The starting design was a 67-residue helical minibinder that lay along a helix of bacterial ribosome-binding factor A and reached onto the neighbouring strands.

Target sequence: MESKRATRVSNVVKEEISEILSRKVKDPRVKLVTITDVAMTPDLRLARVYFSFMGKGDEKDNVLKGLNSASGFIRRELGKRLGLRHIPDIVFEYDSSLEYASRIDRILREIT

Starting design: SKEEELRFYVKAYRILKKSQATFVRVIRNSEYAYRFRGMSPQEIKETHLKELEEMLERAKEELRRAQ

The two are predicted to dock like this:
């Protein structure tokens, strides 16, 4: 269960990481990445950052490598922008939801 | 029953398409809530979607065999 503070911080972190990726990260592997959600732990020490991207699923590992390569920089930039006492660690995770929904919708059409 | 479970999962999926917050509340108040204990909203969503796909694949295969 997320606290109200963690939820508010999650929304700010989502916006700031999106901005940092768009304006400050030059790695071509992350150019088409969209941040879909951020879930903060209640103690605000970890930010779980969910992403999707424009491309095929076989490119996911390459995108993740680009994000992980930039994670130290993103974390430092986030720290400059936020007044948090502790800068959270960042973990990037692929958001599979759209892929699952696409397959679910296809199956539902086939069996109804 | 298996059929009742699938109906609930499909209904919850349709709710998810409209509102993640409502979807999470529905899951947490359901008879299946024990499967999602300790999960964040994002984890609940991904787990439900994964399980629903598996249930639908089984239902699709059962229909194929009945033909």
């Amino acid at each position: 269960m997320e606290s109200k503070r963690a939820t508010r911080v999650s929304n700010v972190v989502k916006e700031e990481i999106s901005e940092i990726l768009s304006r400050k990260v030059k790695d071509p592997r992350v150019k088409l990445v969209t941040i879909t959600d951020v879930a903060m732990t209640p103690d605000l020490r970890l930010a779980r950052v969910y992403f999707s991207f424009m491309g095929k699923g076989d490119e996911k590992d390459n995108v993740l490598k680009g994000l992980n390569s930039a994670s130290g920089f993103i974390r430092r930039e986030l720290g400059k922008r936020l007044g948090l006492r502790h800068i959270p660690d960042i973990v990037f995770e692929y958001d599979s939801s759209l892929e699952y929904a696409s397959r679910i919708d296809r199956i539902l059409r086939e069996i109804t | 029953s298996k059929e009742e479970e699938l109906r609930f999962y499909v209904k919850a999926y349709r709710i998810l398409k409209k509102s993640q917050a409502t979807f999470v509340r529905v899951i947490r108040n359901s008879e299946y809530a024990y499967r999602f204990r300790g999960m964040s909203p994002q984890e609940i969503k991904e787990t439900h979607l994964k399980e629903l796909e598996e249930m639908l694949e089984r239902a699709k295969e059962e229909l194929r065999r009945a033909q």

Nothing was measured in a laboratory: structures and effects alike were computed predictions.

Leu49, Leu52, Leu56 and Leu63 on the binder's fourth helix, with Val10 and Tyr13 on its first, covered a hydrophobic stripe formed by the target's Tyr100, Ile104, Ile107, Leu108 and Ile111. Alongside it, binder Lys17, Glu53 and Lys60 formed salt bridges with target Asp105, Arg103 and Glu110, respectively. Each variant was made from the best design so far and compared with it.

The first variant, L56F, changed a fourth-helix leucine that rested against the target's Ile104, Ile107 and Leu108. The change seemed to hurt predicted binding. Phenylalanine touched the same residues, but binder Glu57 and Lys60 left target Ile107 and the salt bridge to Glu110 disappeared, suggesting that the ring pushed this stretch of helix away.

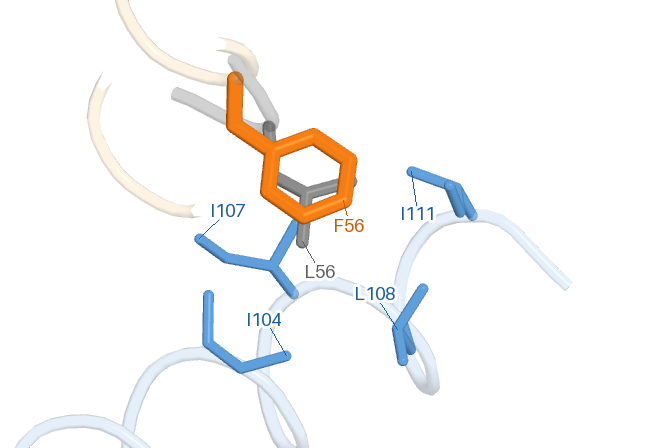
L56F, with the old side chain in gray, the new one in orange, and target Ile104, Ile107, Leu108 and Ile111 in blue. In every panel, a dashed line is a polar contact in that particular model; only those that persist from model to model count as bonds in the text.

S40N changed a serine in the loop before the fourth helix that had no steady contact with the target. It was predicted to be favorable for binding and was carried forward. Asparagine leaned on target Ala39 and hydrogen-bonded to Tyr50, its longer side chain apparently spanning a gap to the strands that serine could not.

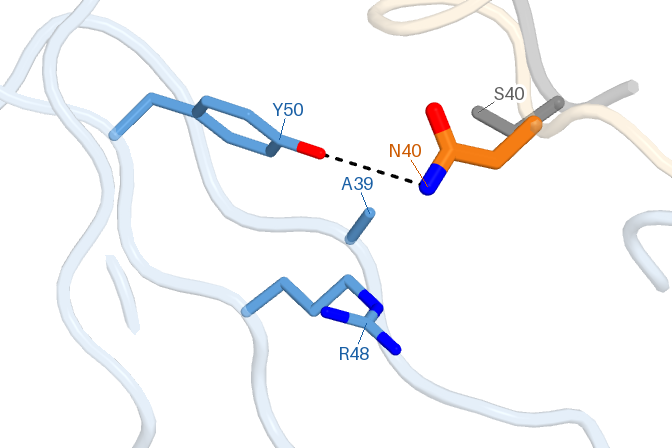
S40N beside target Ala39, Arg48 and Tyr50.

L49Y and L56I were made together on the fourth helix, where Leu49 touched target Ser97, Tyr100 and Ile104, and Leu56 covered the middle of the stripe. With this pair, modelled binding suffered greatly. The binder could not be placed with confidence, so no contacts explained the result, and neither change could be singled out.

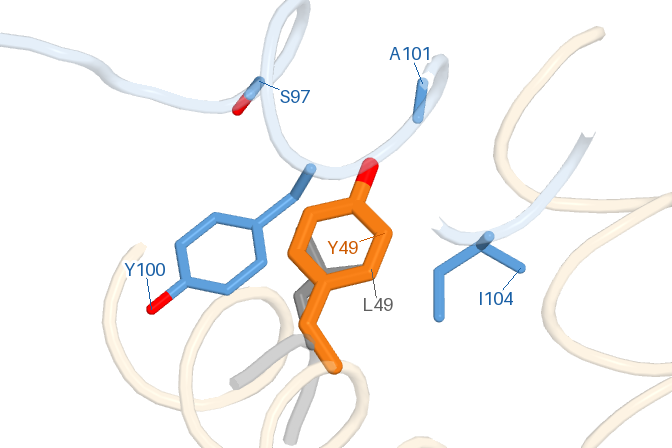
L49Y beside target Ser97, Tyr100, Ala101 and Ile104.

L63D put an acid in place of a leucine that met target Ile111 near the binder's C-terminus. The computed interaction was essentially unaffected, and the change was not kept. Aspartate found no steady partner, and binder Lys60 also left Ile111, so this end of the stripe probably contributed little.

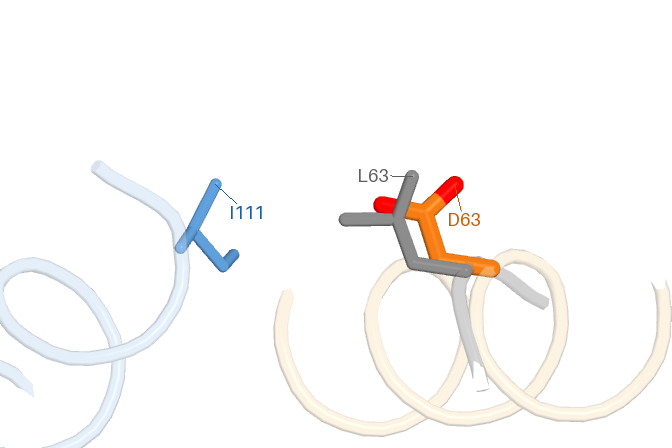
L63D beside target Ile111.

Y13K replaced a first-helix tyrosine that lay against target Ala101, Ile104, Asp105 and Leu108, hydrogen-bonding to Asp105 and the Ala101 backbone. Binding was expected to fall far below that of the best design so far. No reliable pose emerged. Lysine might pair with an aspartate, but presumably could not replace the ring's broad nonpolar surface.

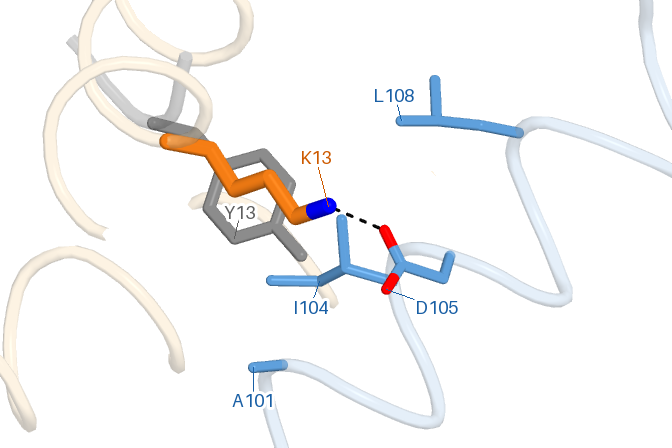
Y13K among target Ala101, Ile104, Asp105 and Leu108.

The next variant combined V10L, at a valine that only grazed target Leu108, with L49Y, at the leucine over target Ser97, Tyr100 and Ile104. The changes seemed to hurt predicted binding. Leu10 settled against Leu108 and Tyr49 additionally reached target Ala101, while binder Tyr13 lost its packing against Ala101, Asp105 and Leu108. Either larger side chain may have crowded it out.

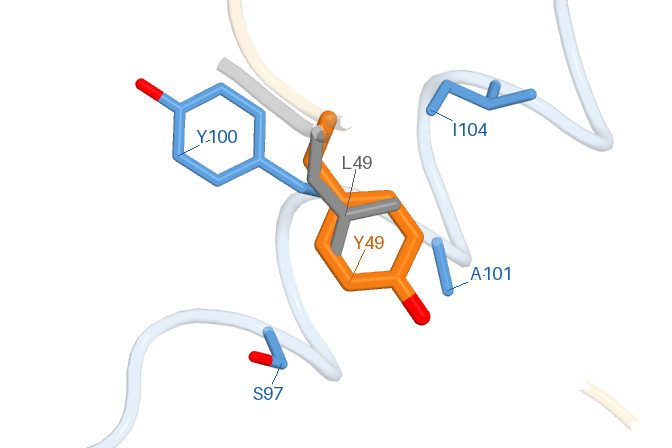
L49Y with target Ser97, Tyr100, Ala101 and Ile104.

L52M and L56G altered two leucines that shared target Ile104, the second also touching Ile107 and Leu108. The pair was predicted to be highly unfavorable, and the complex could not be modelled confidently. Glycine removes the side chain and tends to destabilize helices, making it a plausible cause, although its effect was not isolated.

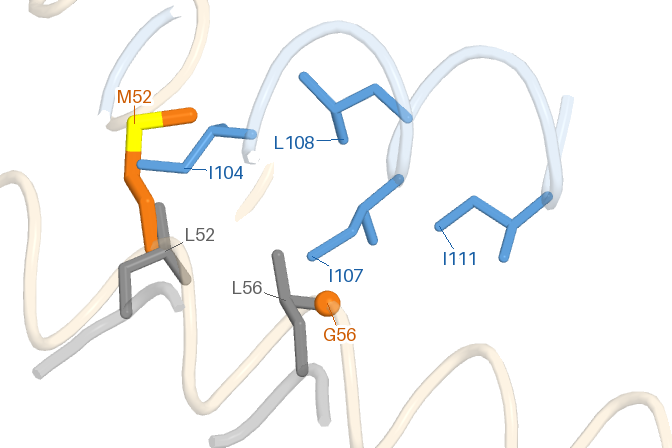
L56G and L52M against target Ile104, Ile107, Leu108 and Ile111.

N40S and Q42L changed the asparagine at target Ala39 and Tyr50, and a glutamine early in the fourth helix that touched Tyr50 and hydrogen-bonded to target Asp95. Here, modelled binding suffered. Ser40 made no lasting contact, and Leu42 stayed against Tyr50 but could not bond to Asp95. The lost hydrogen bonds offered a likely explanation.

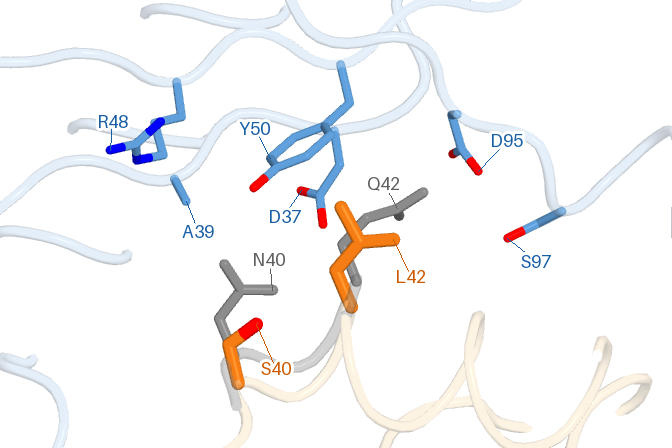
Q42L and N40S near target Asp37, Ala39, Tyr50 and Asp95.

E46T and L52F came together on the fourth helix. Glu46 had hydrogen-bonded to the backbone of target Ser96 while lying near the similarly charged Asp95, and Leu52 had touched target Ile104. The computed interaction benefited, and both changes were carried forward. Thr46 met target Tyr100, Phe52 stayed on Ile104, and binder Glu53 joined it there, although binder Tyr13 lost its hold on target Ala101 and its packing against Asp105. Relief of charge repulsion, fuller coverage of Ile104, or both may have been responsible.

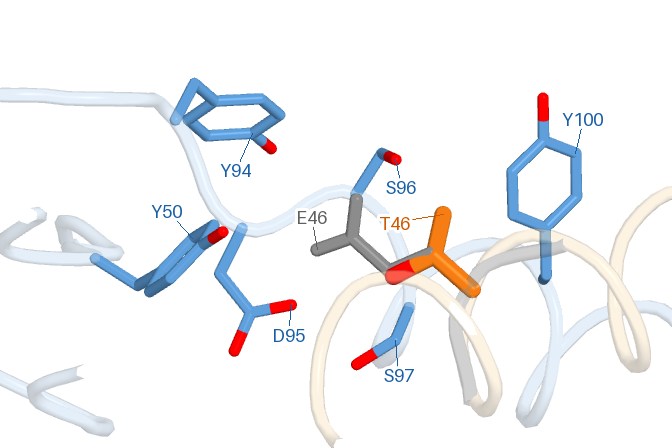
E46T near target Asp95, Ser96, Ser97 and Tyr100.

N40T and F52Y changed the asparagine bonded to target Tyr50 and the phenylalanine on target Ile104. Binding was expected to decrease sharply, and the binder's placement became uncertain. Threonine may have been too short to reach Tyr50, or the tyrosine hydroxyl costly to bury, but the variant could not separate these possibilities.

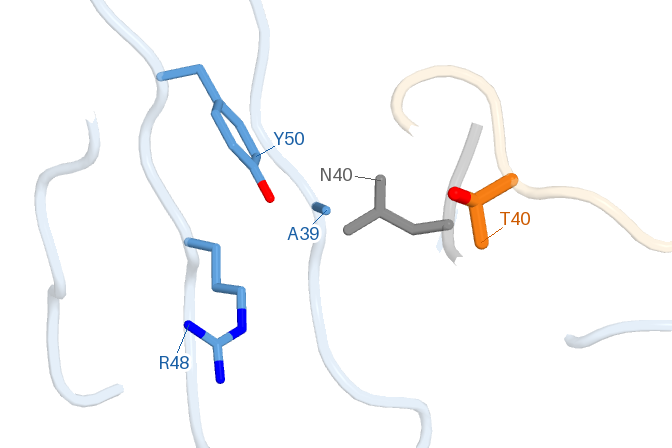
N40T beside target Ala39, Arg48 and Tyr50.

Q42I and T46H replaced the glutamine at target Tyr50 and Asp95 and the threonine at target Tyr100. The changes seemed to hurt predicted binding badly. Ile42 touched target Asp37, Ala39 and Tyr50 without bonding to Asp95, while His46 remained on Tyr100. Binder Asn40 lost its hydrogen bond to Tyr50, binder Pro41 left target Glu2, and binder Lys60 approached the like charge of target Arg106. Nonpolar contact apparently did not make up for the disrupted polar network.

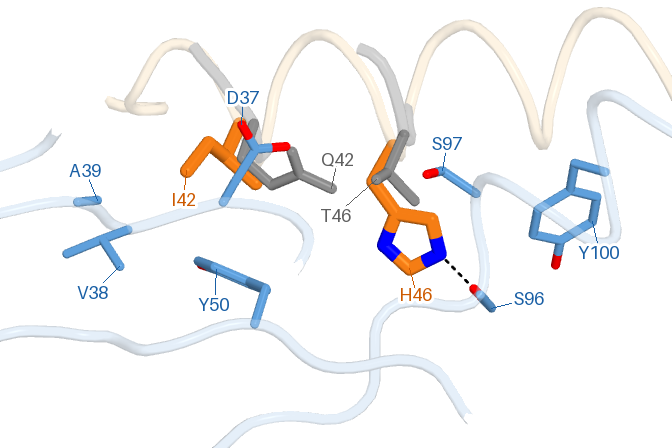
Q42I and T46H near target Asp37, Ala39, Tyr50 and Tyr100.

E43Q removed the charge from a fourth-helix glutamate that only brushed target Arg48 and Tyr50. It was predicted to be neutral for binding and was not kept. Glutamine was equally peripheral, which probably explained why the charge mattered so little.

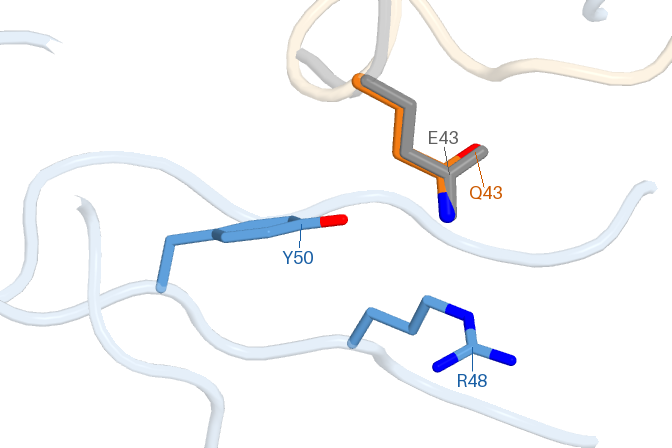
E43Q beside target Arg48 and Tyr50.

Q42H changed only the glutamine that touched target Tyr50 and bonded to Asp95. Modelled binding improved, and this became the best design so far. Histidine lay against target Asp37, Tyr50 and Asp95 and hydrogen-bonded to both aspartates, while binder Lys45 drew back from target Ser97. A compact ring with two nitrogens seemed well suited to bridging these acids.

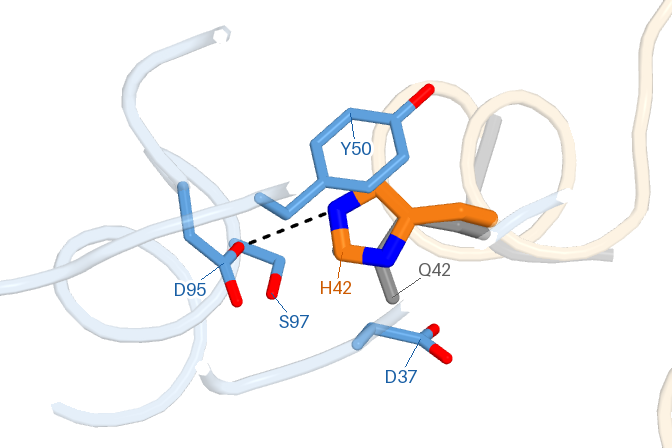
Q42H among target Asp37, Tyr50, Asp95 and Ser97.

K45N and T46Y altered a fourth-helix lysine that skimmed target Asp37 and Ser97, and the threonine now resting on Ser97 and Tyr100. The computed interaction suffered severely, with no dependable arrangement of the chains. Tyrosine may have been too bulky, and asparagine is a poor helix former, but neither was tested alone.

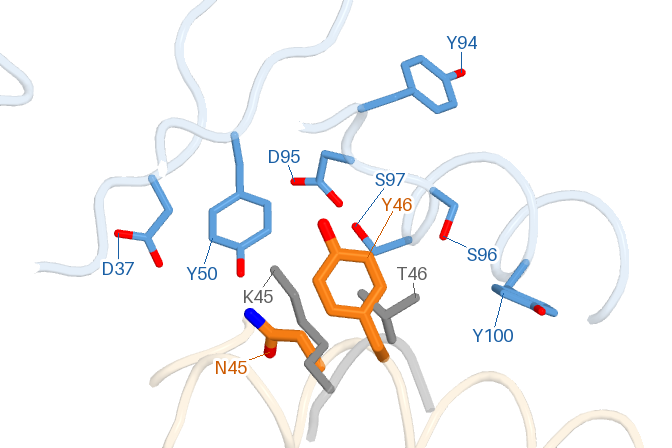
T46Y and K45N near target Asp37, Asp95, Ser97 and Tyr100.

N40G removed the loop side chain that engaged target Ala39 and Tyr50. Binding was expected to decrease relative to the best design so far. Glycine merely grazed target Glu2, and binder His42 lost its packing against target Asp37, although binder Lys45 regained target Ser97. As with serine, the asparagine's reach was probably missed.

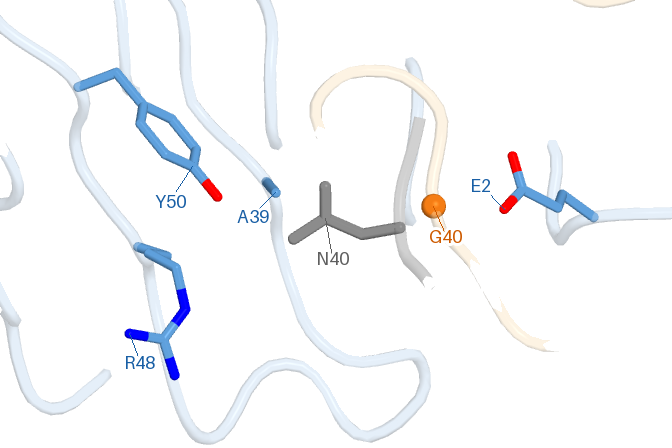
N40G near target Glu2, Ala39, Arg48 and Tyr50.

H42Y replaced the histidine bridging target Asp37 and Asp95 beside Tyr50. It was predicted to be strongly unfavorable. Tyrosine touched the same residues but bonded only to Asp95. Binder Asn40 lost target Ala39 and Tyr50, and binder Thr46 lost target Tyr100, though binder Tyr13 recovered its backbone bond to target Ala101. The longer ring seemingly displaced its neighbours.

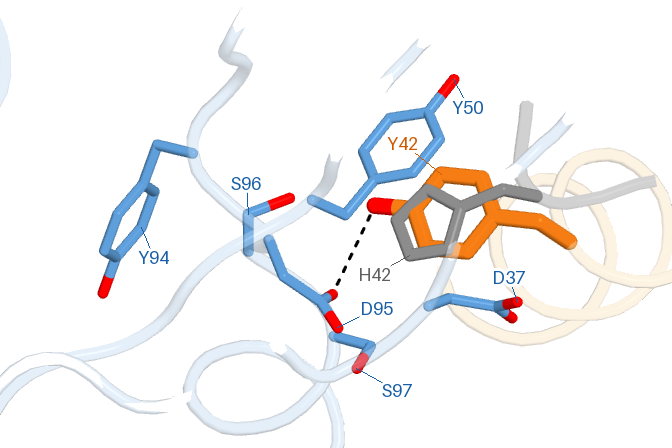
H42Y among target Asp37, Tyr50 and Asp95.

P41N and E53Y changed the proline opening the fourth helix, which scarcely reached target Glu2, and the glutamate that touched target Ile104 and formed a salt bridge with Arg103. Modelled binding suffered greatly. Asn41 had no steady partner, while Tyr53 spread over target Tyr100, Arg103, Ile104 and Ile107. Binder Leu49 and Lys60 left target Tyr100 and Ile111, respectively. Loss of the salt bridge was a plausible cause, as was loss of the proline's rigidity.

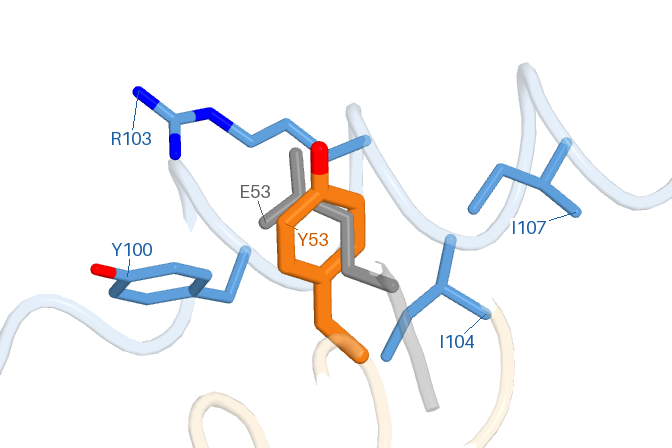
E53Y against target Tyr100, Arg103, Ile104 and Ile107.

L49I exchanged the leucine over target Ser97, Tyr100 and Ile104 for its isomer. The computed interaction suffered heavily. Isoleucine traded Ser97 for target Ala101, and binder Thr46 came off Tyr100. Branching nearer the backbone may have fitted poorly, but these modest shifts did not fully explain so large an effect.

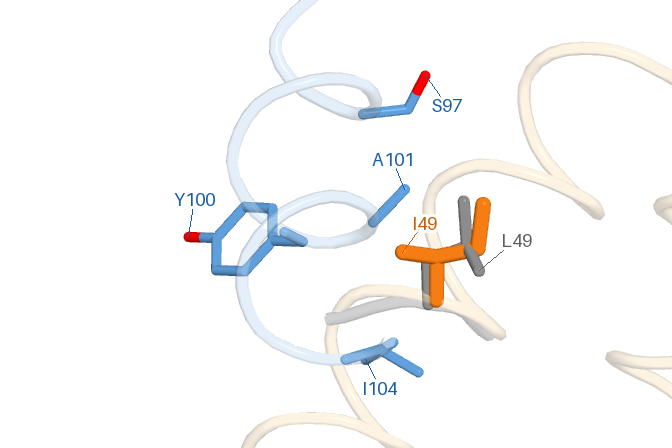
L49I beside target Ser97, Tyr100, Ala101 and Ile104.

K50L and L63M changed a fourth-helix lysine lying on target Tyr100 and the leucine that by then only brushed target Ile111. Binding was expected to decrease. Leu50 kept the contact with Tyr100 and Met63 made no steady one, so the contacts offered no clear explanation.

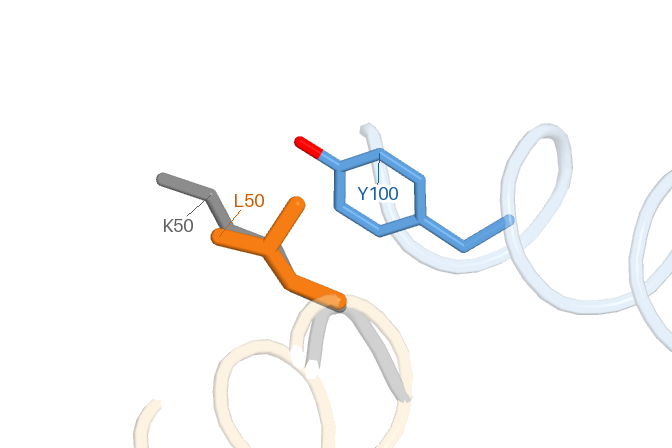
K50L beside target Tyr100.

The best design overall carried S40N, Q42H, E46T and L52F. It ranked far above the start in predicted binding, and its interface was modelled with confidence.

Final design: SKEEELRFYVKAYRILKKSQATFVRVIRNSEYAYRFRGMNPHEIKTTHLKEFEEMLERAKEELRRAQ

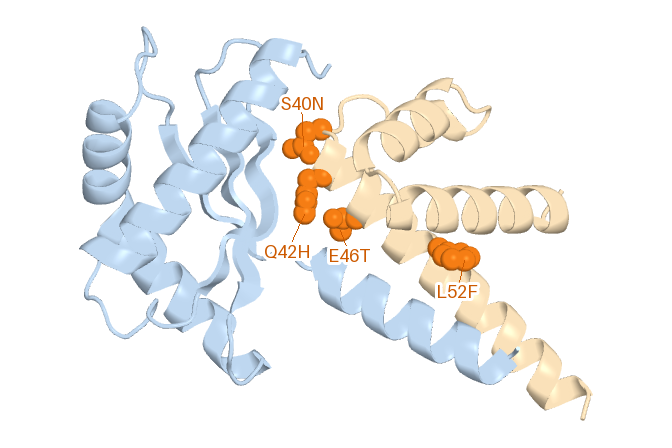
The final complex, with the target in pale blue, the binder in pale orange, and side chains that differ from the start as orange spheres.

Taken together, the predictions favored a binder that covered the target's hydrophobic stripe with closely fitting side chains: tyrosine at binder position 13, leucines at 49 and 56, and phenylalanine at 52, which was adopted together with a small, uncharged threonine at 46. The best design flanked this core with salt bridges from binder Lys17, Glu53 and Lys60. At the target's strands, the predictions favored well-placed hydrogen bonds, from an asparagine at binder position 40 to target Tyr50 and from a histidine at 42 to target Asp37 and Asp95.

They disfavored lysine at binder position 13, shorter residues at 40, tyrosine at 42, isoleucine at 49 and phenylalanine at 56. Paired changes also argued, less directly, against aliphatic residues at 42, rings at 46 or 49, glycine at 56 and giving up the glutamate at 53. Binder positions 43 and 63 each tolerated a change of charge and appeared to contribute little to predicted binding.